# Fitting a nanobody loop to a heavy-metal-associated domain

How can one protein loop grip a surface that mixes charged groups with aromatic and aliphatic ones? Covering nonpolar atoms is generally favorable, but taking water away from a polar group has a cost unless a new partner replaces it. That is the problem posed by this site on a heavy-metal-associated domain-containing protein from Lacibacter.

The target sequence, which may be one domain of the protein, is: MIELFKTNVDDVSAKEYLIRLLEQFFPDCRITIDMHDCDKVLRLEGLNVQPETVKQLVREKGFHCNELH

The starting design is a nanobody (VHH) of 124 residues: QVQLQESGGGLVQAGDSLRLSCAASGRTSSIKVMGWFRQAPGKEREFVAGIGLRNGRIHYADFVKGRFTISRDNVKNTVYLQMNSLKPEDTAVYYCAADSIDFLGTRERFWDYWGQGTQVTVSS

The two are predicted to dock like this:
């Protein structure tokens, strides 16, 4: 499955930190943030993605995170 | 469940040196990085230096310009900040920080664990 989120990730260092954080919780997922997209789309591809956990982790670091449908 | 305790702050003259220490206790096996931030009155907390506990990688803020040196003692779970050639503008509360992600981020939000801070005052 693929889960997509709109974020306000604002630079490459924030992207790199968040990907490493999410990899710790979702080690079997492929995780990317598209910095060229106006929505800074966070993408997780894997079997056991938990959208509420993703939103909590990203929001706790001070970034917006809402599911895209 | 990581506790950080700073020590070594004080009042010094411009040009003097100080050495700050930060001891980590609790679930110290979970932390990957430690570092230092500082906050002057009326300013935001700013990154000073950070070190990777396993790989020894170091990052300094630009204003350090070789005056400060971060080091570690992994046996004691302690990091140090050697501050040389201190200036009045270095006056601040210095905070130790730690995080479970192996990333030396310069933003406060990237660090989960914080000490109480130690005051450094540099008079002219």
């Amino acid at each position: 499955m693929i889960e997509l989120f709109k974020t306000n990730v604002d630079d490459v260092s924030a992207k790199e930190y968040l990907i490493r954080l999410l990899e710790q919780f979702f080690p079997d997922c492929r995780i990317t943030i598209d910095m060229h997209d106006c929505d800074k789309v966070l993408r997780l591809e894997g079997l056991n993605v938990q959208p509420e956990t993703v939103k909590q982790l990203v929001r706790e670091k001070g970034f917006h995170c809402n599911e895209l449908h | 469940q990581v506790q950080l305790q700073e020590s070594g702050g004080g009042l010094v003259q411009a040009g003097d040196s100080l050495r700050l220490s930060c001891a980590a206790s609790g679930r110290t096996s979970s932390i990957k990085v430690m570092g230092w931030f500082r906050q002057a009155p009326g300013k935001e907390r700013e990154f000073v230096a950070g070190i990777g506990l396993r790989n020894g990688r170091i990052h300094y803020a630009d204003f350090v310009k070789g005056r400060f040196t971060i080091s570690r003692d992994n046996v004691k779970n302690t990091v140090y900040l050697q501050m040389n050639s201190l200036k009045p503008e270095d006056t601040a509360v210095y905070y130790c920080a730690a995080d479970s992600i192996d990333f030396l981020g310069t933003r406060e939000r990237f660090w989960d664990y914080w000490g109480q801070g130690t005051q450094v005052t540099v008079s002219s």

All structures and outcomes here come from computation, so every verdict reflects a predicted interface and none a measured affinity. Numbering is sequential along each chain and follows no antibody scheme.

The target presents Ser13, Ala14, Glu16, Tyr17, Arg20, Leu21, Gln24 and Lys61 on helices, and Asp10, Asp11 and Phe63 on loops. The nanobody meets them with its CDR3 loop, which holds every binder residue discussed below (positions 99 to 112). Each candidate is made from, and compared with, the best design so far, called the reference.

## 1. Ile101Val

What happens when position 101 loses one carbon? The candidate is expected to be a stronger binder, and it becomes the reference.

The binder's Ile101 lies against the target's Tyr17, Arg20, Leu21 and Gln24. Valine gives up Gln24 but keeps the others, while the binder's Asp99 settles against Tyr17. The shorter branched side chain may cover the nonpolar patch adequately while letting the loop sit more comfortably.

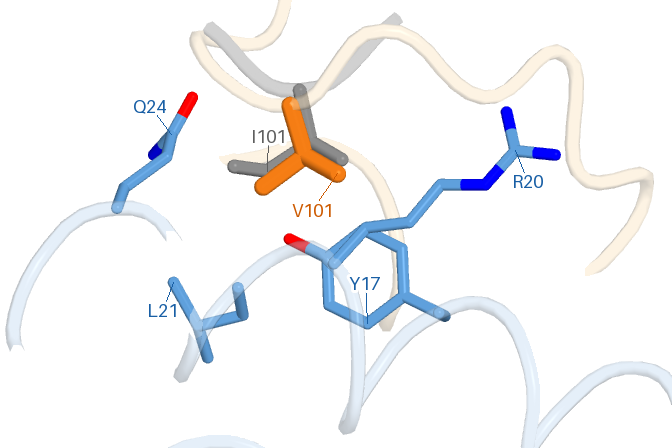
Ile101Val is shown with the old side chain in gray, the new one in orange, and the target's Tyr17, Arg20, Leu21 and Gln24 in blue. The close-ups each come from a single predicted structure, whose polar contacts are dashed; only those that persist from model to model count as bonds in the text.

## 2. Gly105Met/Arg109Gln

How does the loop respond to a new side chain at 105 and a neutral one at 109? This pair is expected to give a stronger binder, and both substitutions are carried forward.

Gly105 has no lasting contact, whereas methionine reaches the target's Ser13 and Tyr17. Gln109 keeps arginine's hydrogen bond to the target's Lys61 backbone but leaves Phe63. The binder's Phe110 trades Ser13 for contact with Lys61 and Phe63 and gains a backbone hydrogen bond to Tyr17. Added nonpolar coverage and less positive charge near Lys61 could both help, but this candidate cannot separate them.

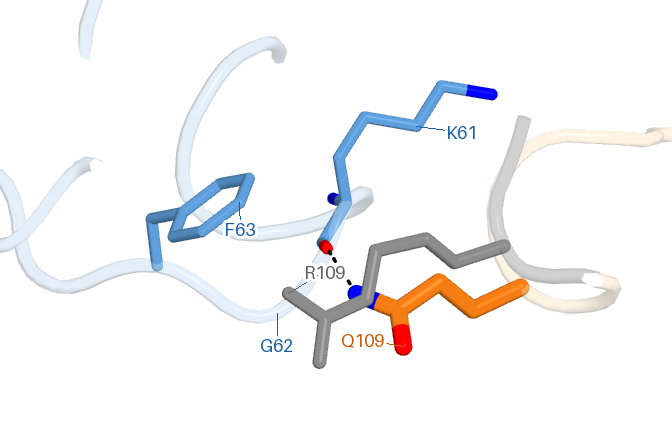
Arg109Gln is shown with the target's Lys61, Gly62 and Phe63.

## 3. Phe103Leu

What follows when an aliphatic side chain replaces the ring at 103? A stronger binder is expected, and Leu103 joins the reference.

Phenylalanine spans the target's Ser13, Glu16, Tyr17 and Arg20, and leucine retains all but Ser13. The binder's Ser100 now hydrogen-bonds to the target's Gln24 through both backbone and side chain. Leucine's smaller bulk may allow this alignment farther along the helix.

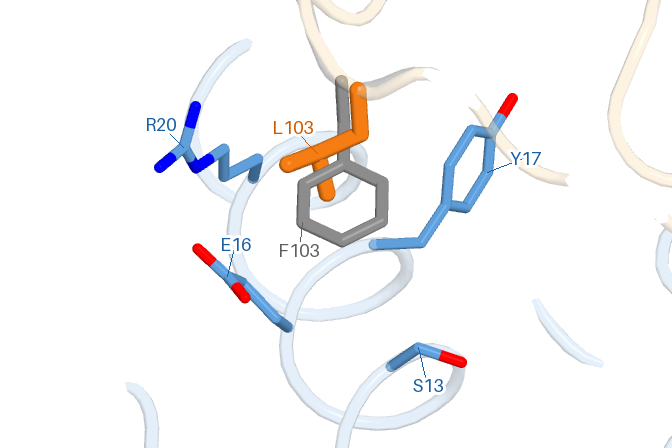
Phe103Leu is shown with the target's Ser13, Glu16, Tyr17 and Arg20.

## 4. Val101Ile/Leu103Tyr

What if positions 101 and 103 both grow? The candidate is expected to be a much weaker binder, so the reference stays.

Ile101 reaches the target's Gln24 again. Tyr103 touches Ser13, Glu16 and Arg20 but loses leucine's contact with Tyr17, and the binder's Ser100 loses its hydrogen bonds to Gln24. Extra bulk may displace the loop. Candidate 1 suggests that isoleucine contributes, but tyrosine's share is unknown.

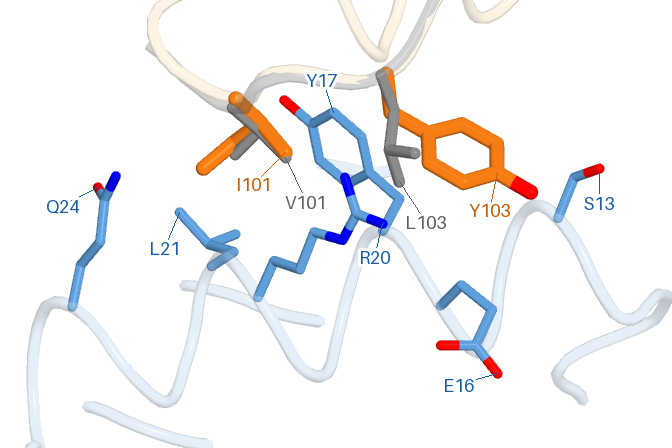
Val101Ile/Leu103Tyr is shown with the target's Ser13, Glu16, Tyr17, Arg20, Leu21 and Gln24.

## 5. Phe110Leu

How does leucine compare with phenylalanine at 110? Here it is expected to make a far weaker binder, and it is not kept.

The binder's Phe110 nestles among the target's Ala14, Tyr17, Lys61 and Phe63. Leucine preserves the backbone hydrogen bond to Tyr17 and still touches Tyr17 and Lys61, but loses Ala14 and Phe63. It probably lacks the reach and flat surface to fill this space.

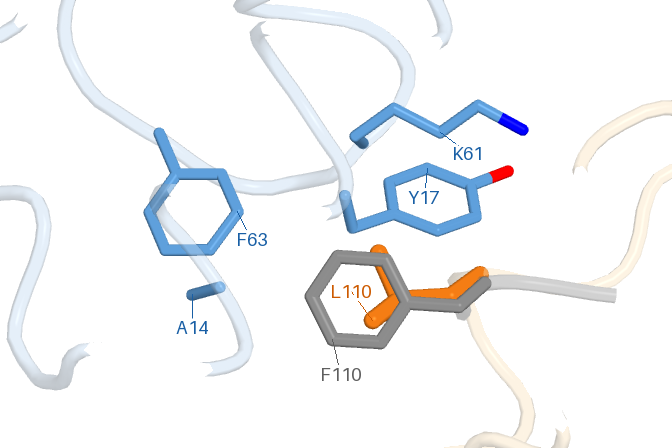
Phe110Leu is shown with the target's Ala14, Tyr17, Lys61 and Phe63.

## 6. Asp99Pro

What does proline do at position 99? The result is expected to be a much weaker binder, and Asp99 remains.

Aspartate both hydrogen-bonds to the target's Tyr17 and rests against it, while proline only grazes it. The binder's Asp112 picks up a hydrogen bond to Tyr17, but Ser100 loses its bonds to Gln24. Proline removes a polar partner and restricts the backbone, and either effect could explain the decline.

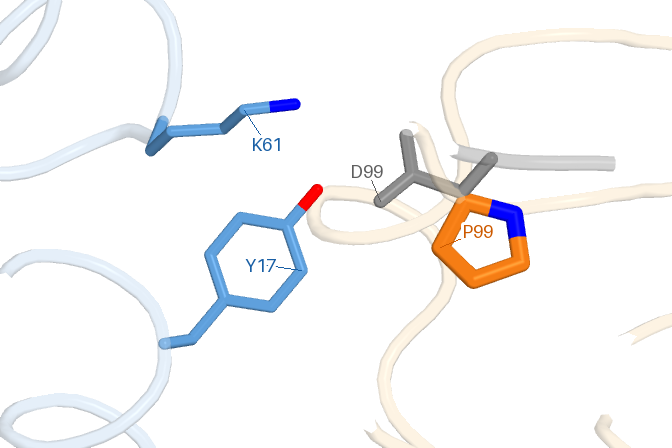
Asp99Pro is shown with the target's Tyr17 and Lys61.

## 7. Leu103Lys/Phe110Trp

What comes of a positive charge at 103 together with a larger ring at 110? This combination is expected to be a far weaker binder and is set aside.

Lys103 forms a salt bridge with the target's Glu16 and touches Ser13 and Tyr17, but leaves Arg20. Trp110 reproduces phenylalanine's contacts. Elsewhere, the binder's Ser100 loses its hydrogen bonds to Gln24, and Arg107 its salt bridge with Asp10. These losses suggest a shifted loop, though neither substitution can be singled out.

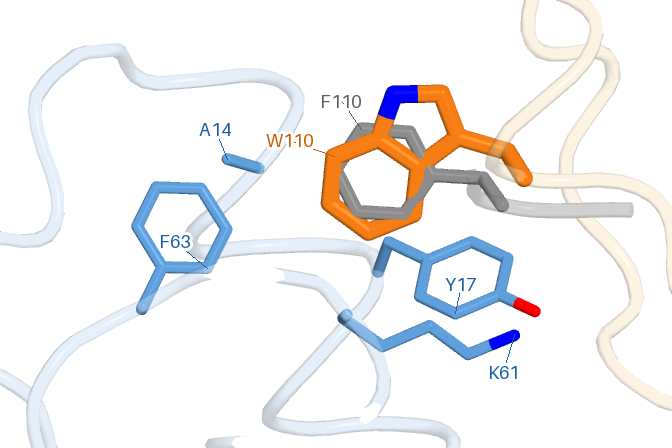
Phe110Trp is shown with the target's Ala14, Tyr17, Lys61 and Phe63.

## 8. Leu103Gly

What if position 103 has no side chain? A much weaker binder is expected, and the reference keeps leucine.

Glycine abandons the target's Glu16 and Tyr17 and only brushes Arg20. The binder's Phe110 also loses Ala14. Together with candidate 3, this suggests a preferred size at 103: enough to cover the helix surface, but less than phenylalanine.

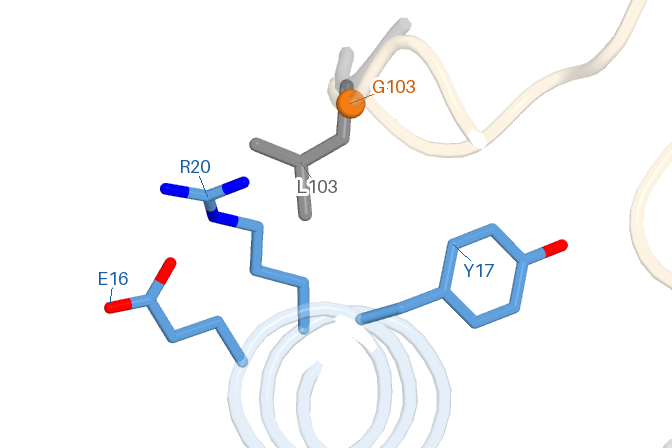
Leu103Gly is shown with the target's Glu16, Tyr17 and Arg20.

## 9. Ser100Asn/Val101Ser

How does the design fare with an amide at 100 and a hydroxyl at 101? It is expected to be a far weaker binder, so neither substitution is retained.

Asn100 loses serine's hydrogen bonds to the target's Gln24 and finds no regular partner. Ser101 keeps Tyr17 but drops Arg20 and Leu21. The binder's Asp102 exchanges its backbone hydrogen bond to Arg20 for a salt bridge. That new pairing apparently cannot offset the combined loss of polar and nonpolar contacts.

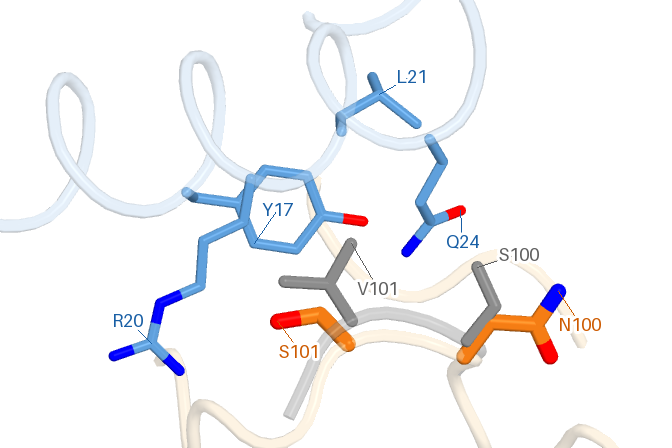
Ser100Asn/Val101Ser is shown with the target's Tyr17, Arg20, Leu21 and Gln24.

## 10. Phe110His

What does a polar ring do at 110? Histidine is expected to give a much weaker binder, and the reference is unchanged.

The model cannot place this candidate reliably, so its contacts cannot be compared. A smaller, more polar ring plausibly suits the space between the target's Ala14, Tyr17, Lys61 and Phe63 poorly, but that inference rests on chemistry alone.

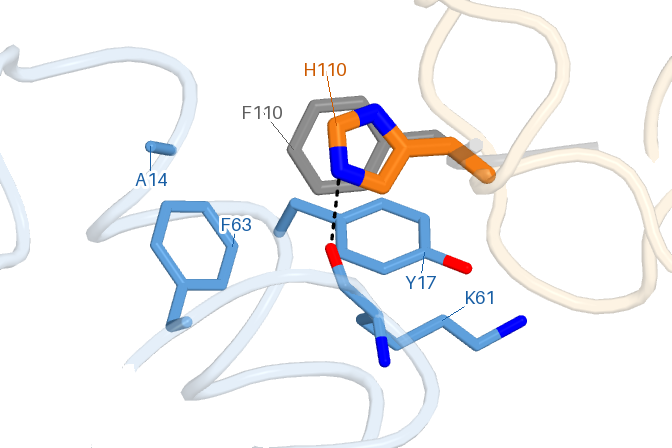
Phe110His is shown with the target's Ala14, Tyr17, Lys61 and Phe63.

## 11. Arg107Lys

What happens when one basic residue replaces another at 107? The candidate is expected to bind about as well as the reference, which stays in place.

Arginine forms salt bridges with the target's Asp10 and Asp11, whereas lysine holds no persistent contact. The contacts therefore do not explain the tie. Perhaps these bridges add little, or a nearby positive charge is sufficient.

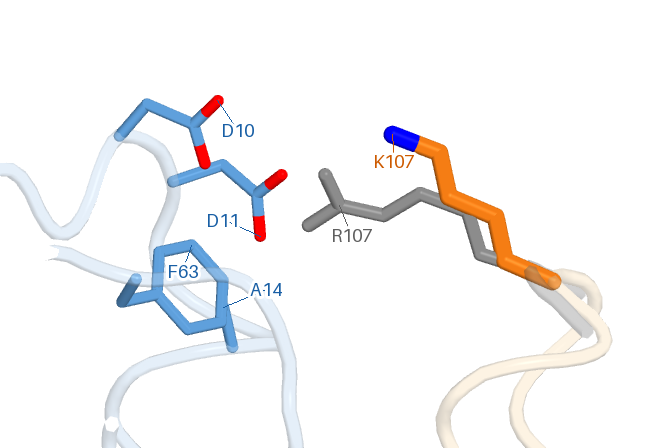
Arg107Lys is shown with the target's Asp10, Asp11, Ala14 and Phe63.

## 12. Leu103Lys/Gln109Asn

How does lysine at 103 combine with a shorter amide at 109? The pair is expected to make a weaker binder and is not carried forward.

Lys103 again gains Ser13 and a salt bridge with Glu16 on the target, while losing Arg20. Gln109, which in this reference simply leans against the target's Lys61, gives way to an asparagine that hydrogen-bonds to the Lys61 backbone. The new polar contacts may not repay the cost of displacing water, but the individual effects are unresolved.

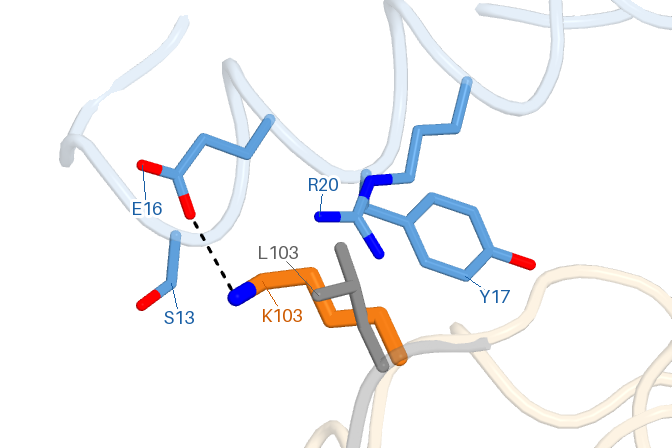
Leu103Lys is shown with the target's Ser13, Glu16, Tyr17 and Arg20.

## 13. Met105Ile

What does a branched side chain do at 105? Isoleucine is expected to yield a weaker binder, so methionine stays.

Both residues touch the target's Ser13 and Tyr17. The binder's Phe110 gains a backbone hydrogen bond to Lys61, while Ser100 loses its side-chain bond to Gln24. This exchange does not clearly explain the outcome, though flexible methionine may adapt better to the surface.

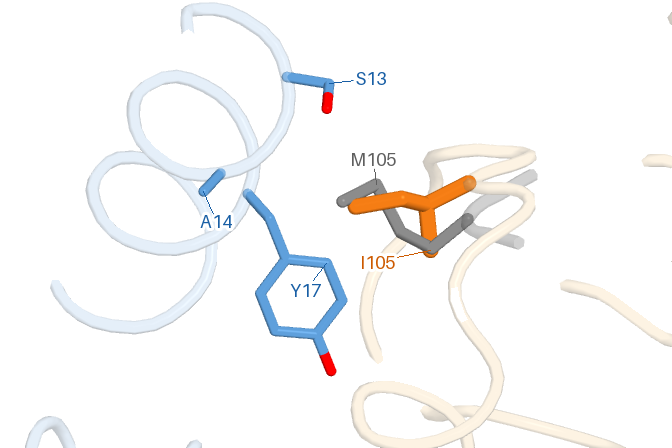
Met105Ile is shown with the target's Ser13, Ala14 and Tyr17.

## 14. Leu103Lys/Arg107Asn

What if position 103 gains a positive charge while 107 loses one? This candidate is expected to be a much weaker binder, and it is dropped.

Lys103 once more pairs with the target's Glu16 and leaves Arg20. Asn107 lacks the salt bridges to Asp10 and Asp11, and the binder's Phe110 loses Ala14. Candidate 11 sheds those same bridges without a decline, so their absence alone is an unlikely explanation. Lys103, the missing charge at 107, or both may be responsible.

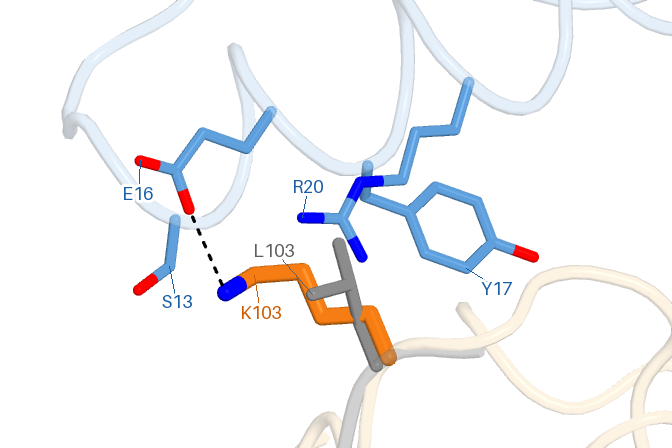
Leu103Lys is shown with the target's Ser13, Glu16, Tyr17 and Arg20.

## 15. Phe110Met

How does a flexible nonpolar chain fare at 110? A weaker binder is expected, and Phe110 is retained.

Methionine keeps the backbone hydrogen bond to the target's Tyr17 and the contacts with Tyr17, Lys61 and Phe63, losing only Ala14. The decline is smaller than with leucine, which also loses Phe63. This fits the idea that the position rewards complete nonpolar filling.

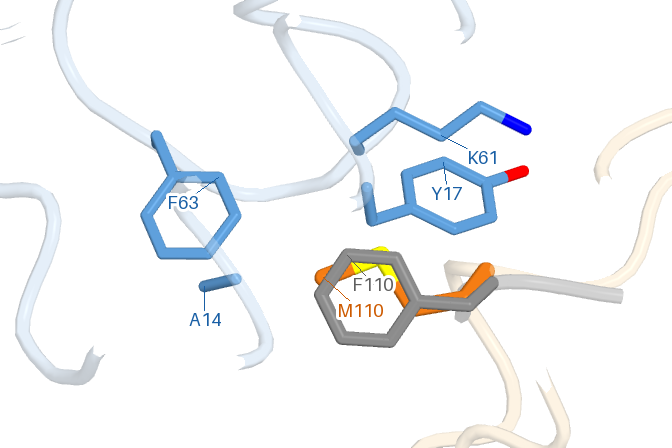
Phe110Met is shown with the target's Ala14, Tyr17, Lys61 and Phe63.

## 16. Gln109Arg

What happens when position 109 returns to its starting residue? The candidate is expected to be a weaker binder, leaving glutamine in the reference.

Arginine touches the target's Gly62 as well as Lys61, but may be penalized for bringing positive charge near that lysine. This isolated reversal suggests that glutamine contributes to the gain in candidate 2, although the surrounding loop now differs.

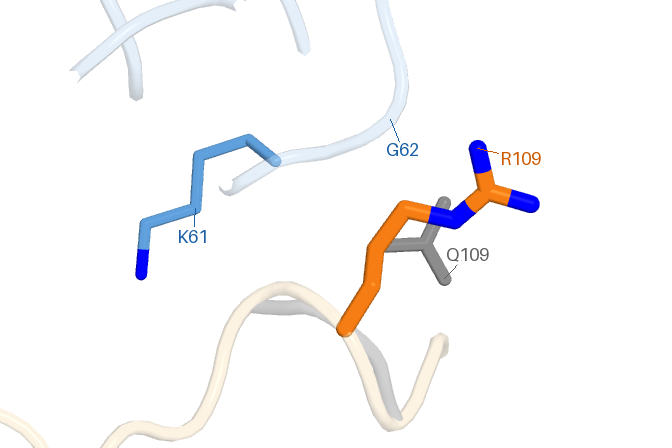
Gln109Arg is shown with the target's Lys61 and Gly62.

## 17. Asp102Tyr

What does an aromatic side chain do at 102? Tyrosine is expected to produce a far weaker binder and is not adopted.

The binder's Asp102 makes a backbone hydrogen bond to the target's Arg20. Tyrosine scarcely reaches Arg20, and Ser100 loses its side-chain bond to Gln24. Although the lost Arg20 bond involves the backbone, aspartate's small size or negative charge may help position it.

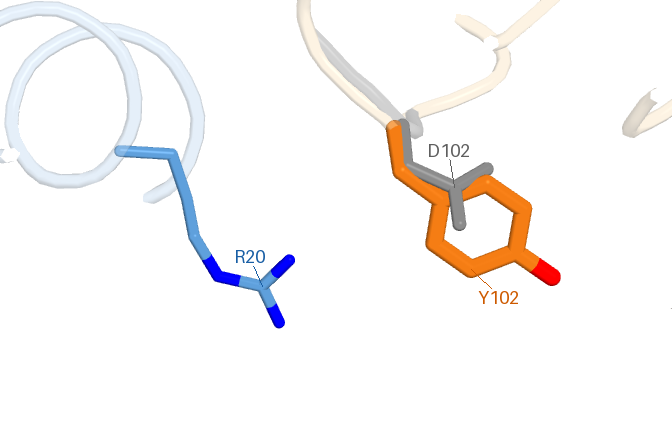
Asp102Tyr is shown with the target's Arg20.

## 18. Asp102Trp

And what does tryptophan do there? It is also expected to give a much weaker binder, so Asp102 stays.

Trp102 makes no sustained contact with the target. The binder's Val101 loses Arg20, and Ser100 again loses its side-chain bond to Gln24. Both aromatic substitutions seem to disturb this stretch of the loop, though they cannot distinguish added bulk from lost charge.

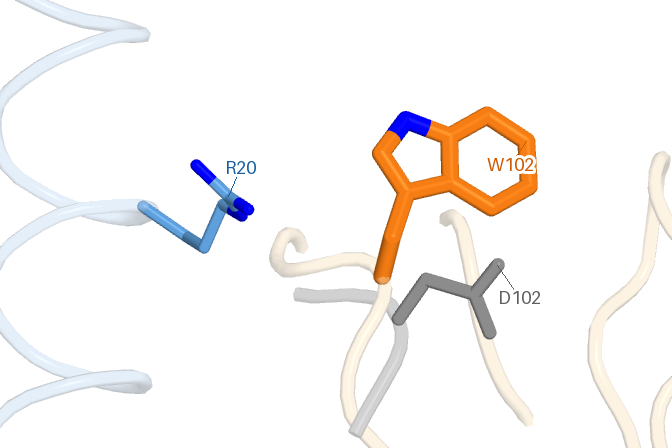
Asp102Trp is shown with the target's Arg20.

## What this target wants from a binder

The best design is candidate 3, which carries Ile101Val/Phe103Leu/Gly105Met/Arg109Gln. It is expected to be a much stronger binder than the starting design, and its interface is predicted with confidence.

Its sequence is: QVQLQESGGGLVQAGDSLRLSCAASGRTSSIKVMGWFRQAPGKEREFVAGIGLRNGRIHYADFVKGRFTISRDNVKNTVYLQMNSLKPEDTAVYYCAADSVDLLMTREQFWDYWGQGTQVTVSS

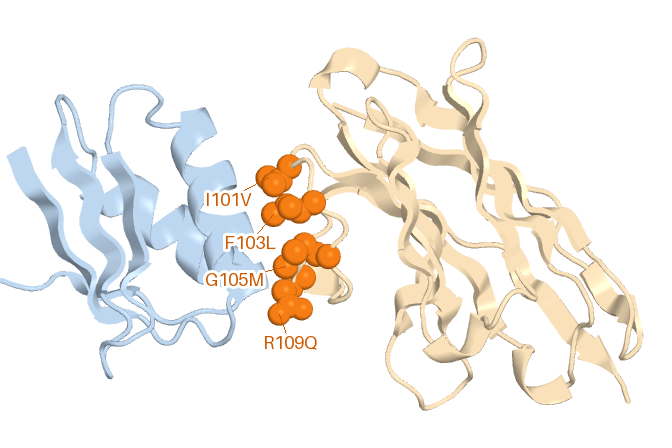
The whole final complex is shown with the target in pale blue, the binder in pale orange, and the side chains that differ from the start as orange spheres.

The predictions favor surrounding the target's Tyr17 with nonpolar side chains of suitable size: compact valine at 101, leucine at 103, flexible methionine at 105 and phenylalanine at 110, which also reaches the target's Ala14, Lys61 and Phe63.

Around that core, they favor small polar residues, with the binder's Asp99 bonding to Tyr17, Ser100 to Gln24 and Asp102 to Arg20. Neutral glutamine is preferred over arginine at 109. Arginine and lysine fare alike at 107, while the salt bridge from the binder's Asp112 to Lys61 is present but untested.

The predictions argue against proline at 99, large aromatics at 102, glycine at 103, isoleucine at 105, and smaller or more polar replacements at 110. Extra bulk at 101 or 103 is also disfavored, and lysine at 103 does poorly in every combination tried despite its salt bridge. Overall, they favor a side chain that fits its own patch while preserving its neighbors' contacts.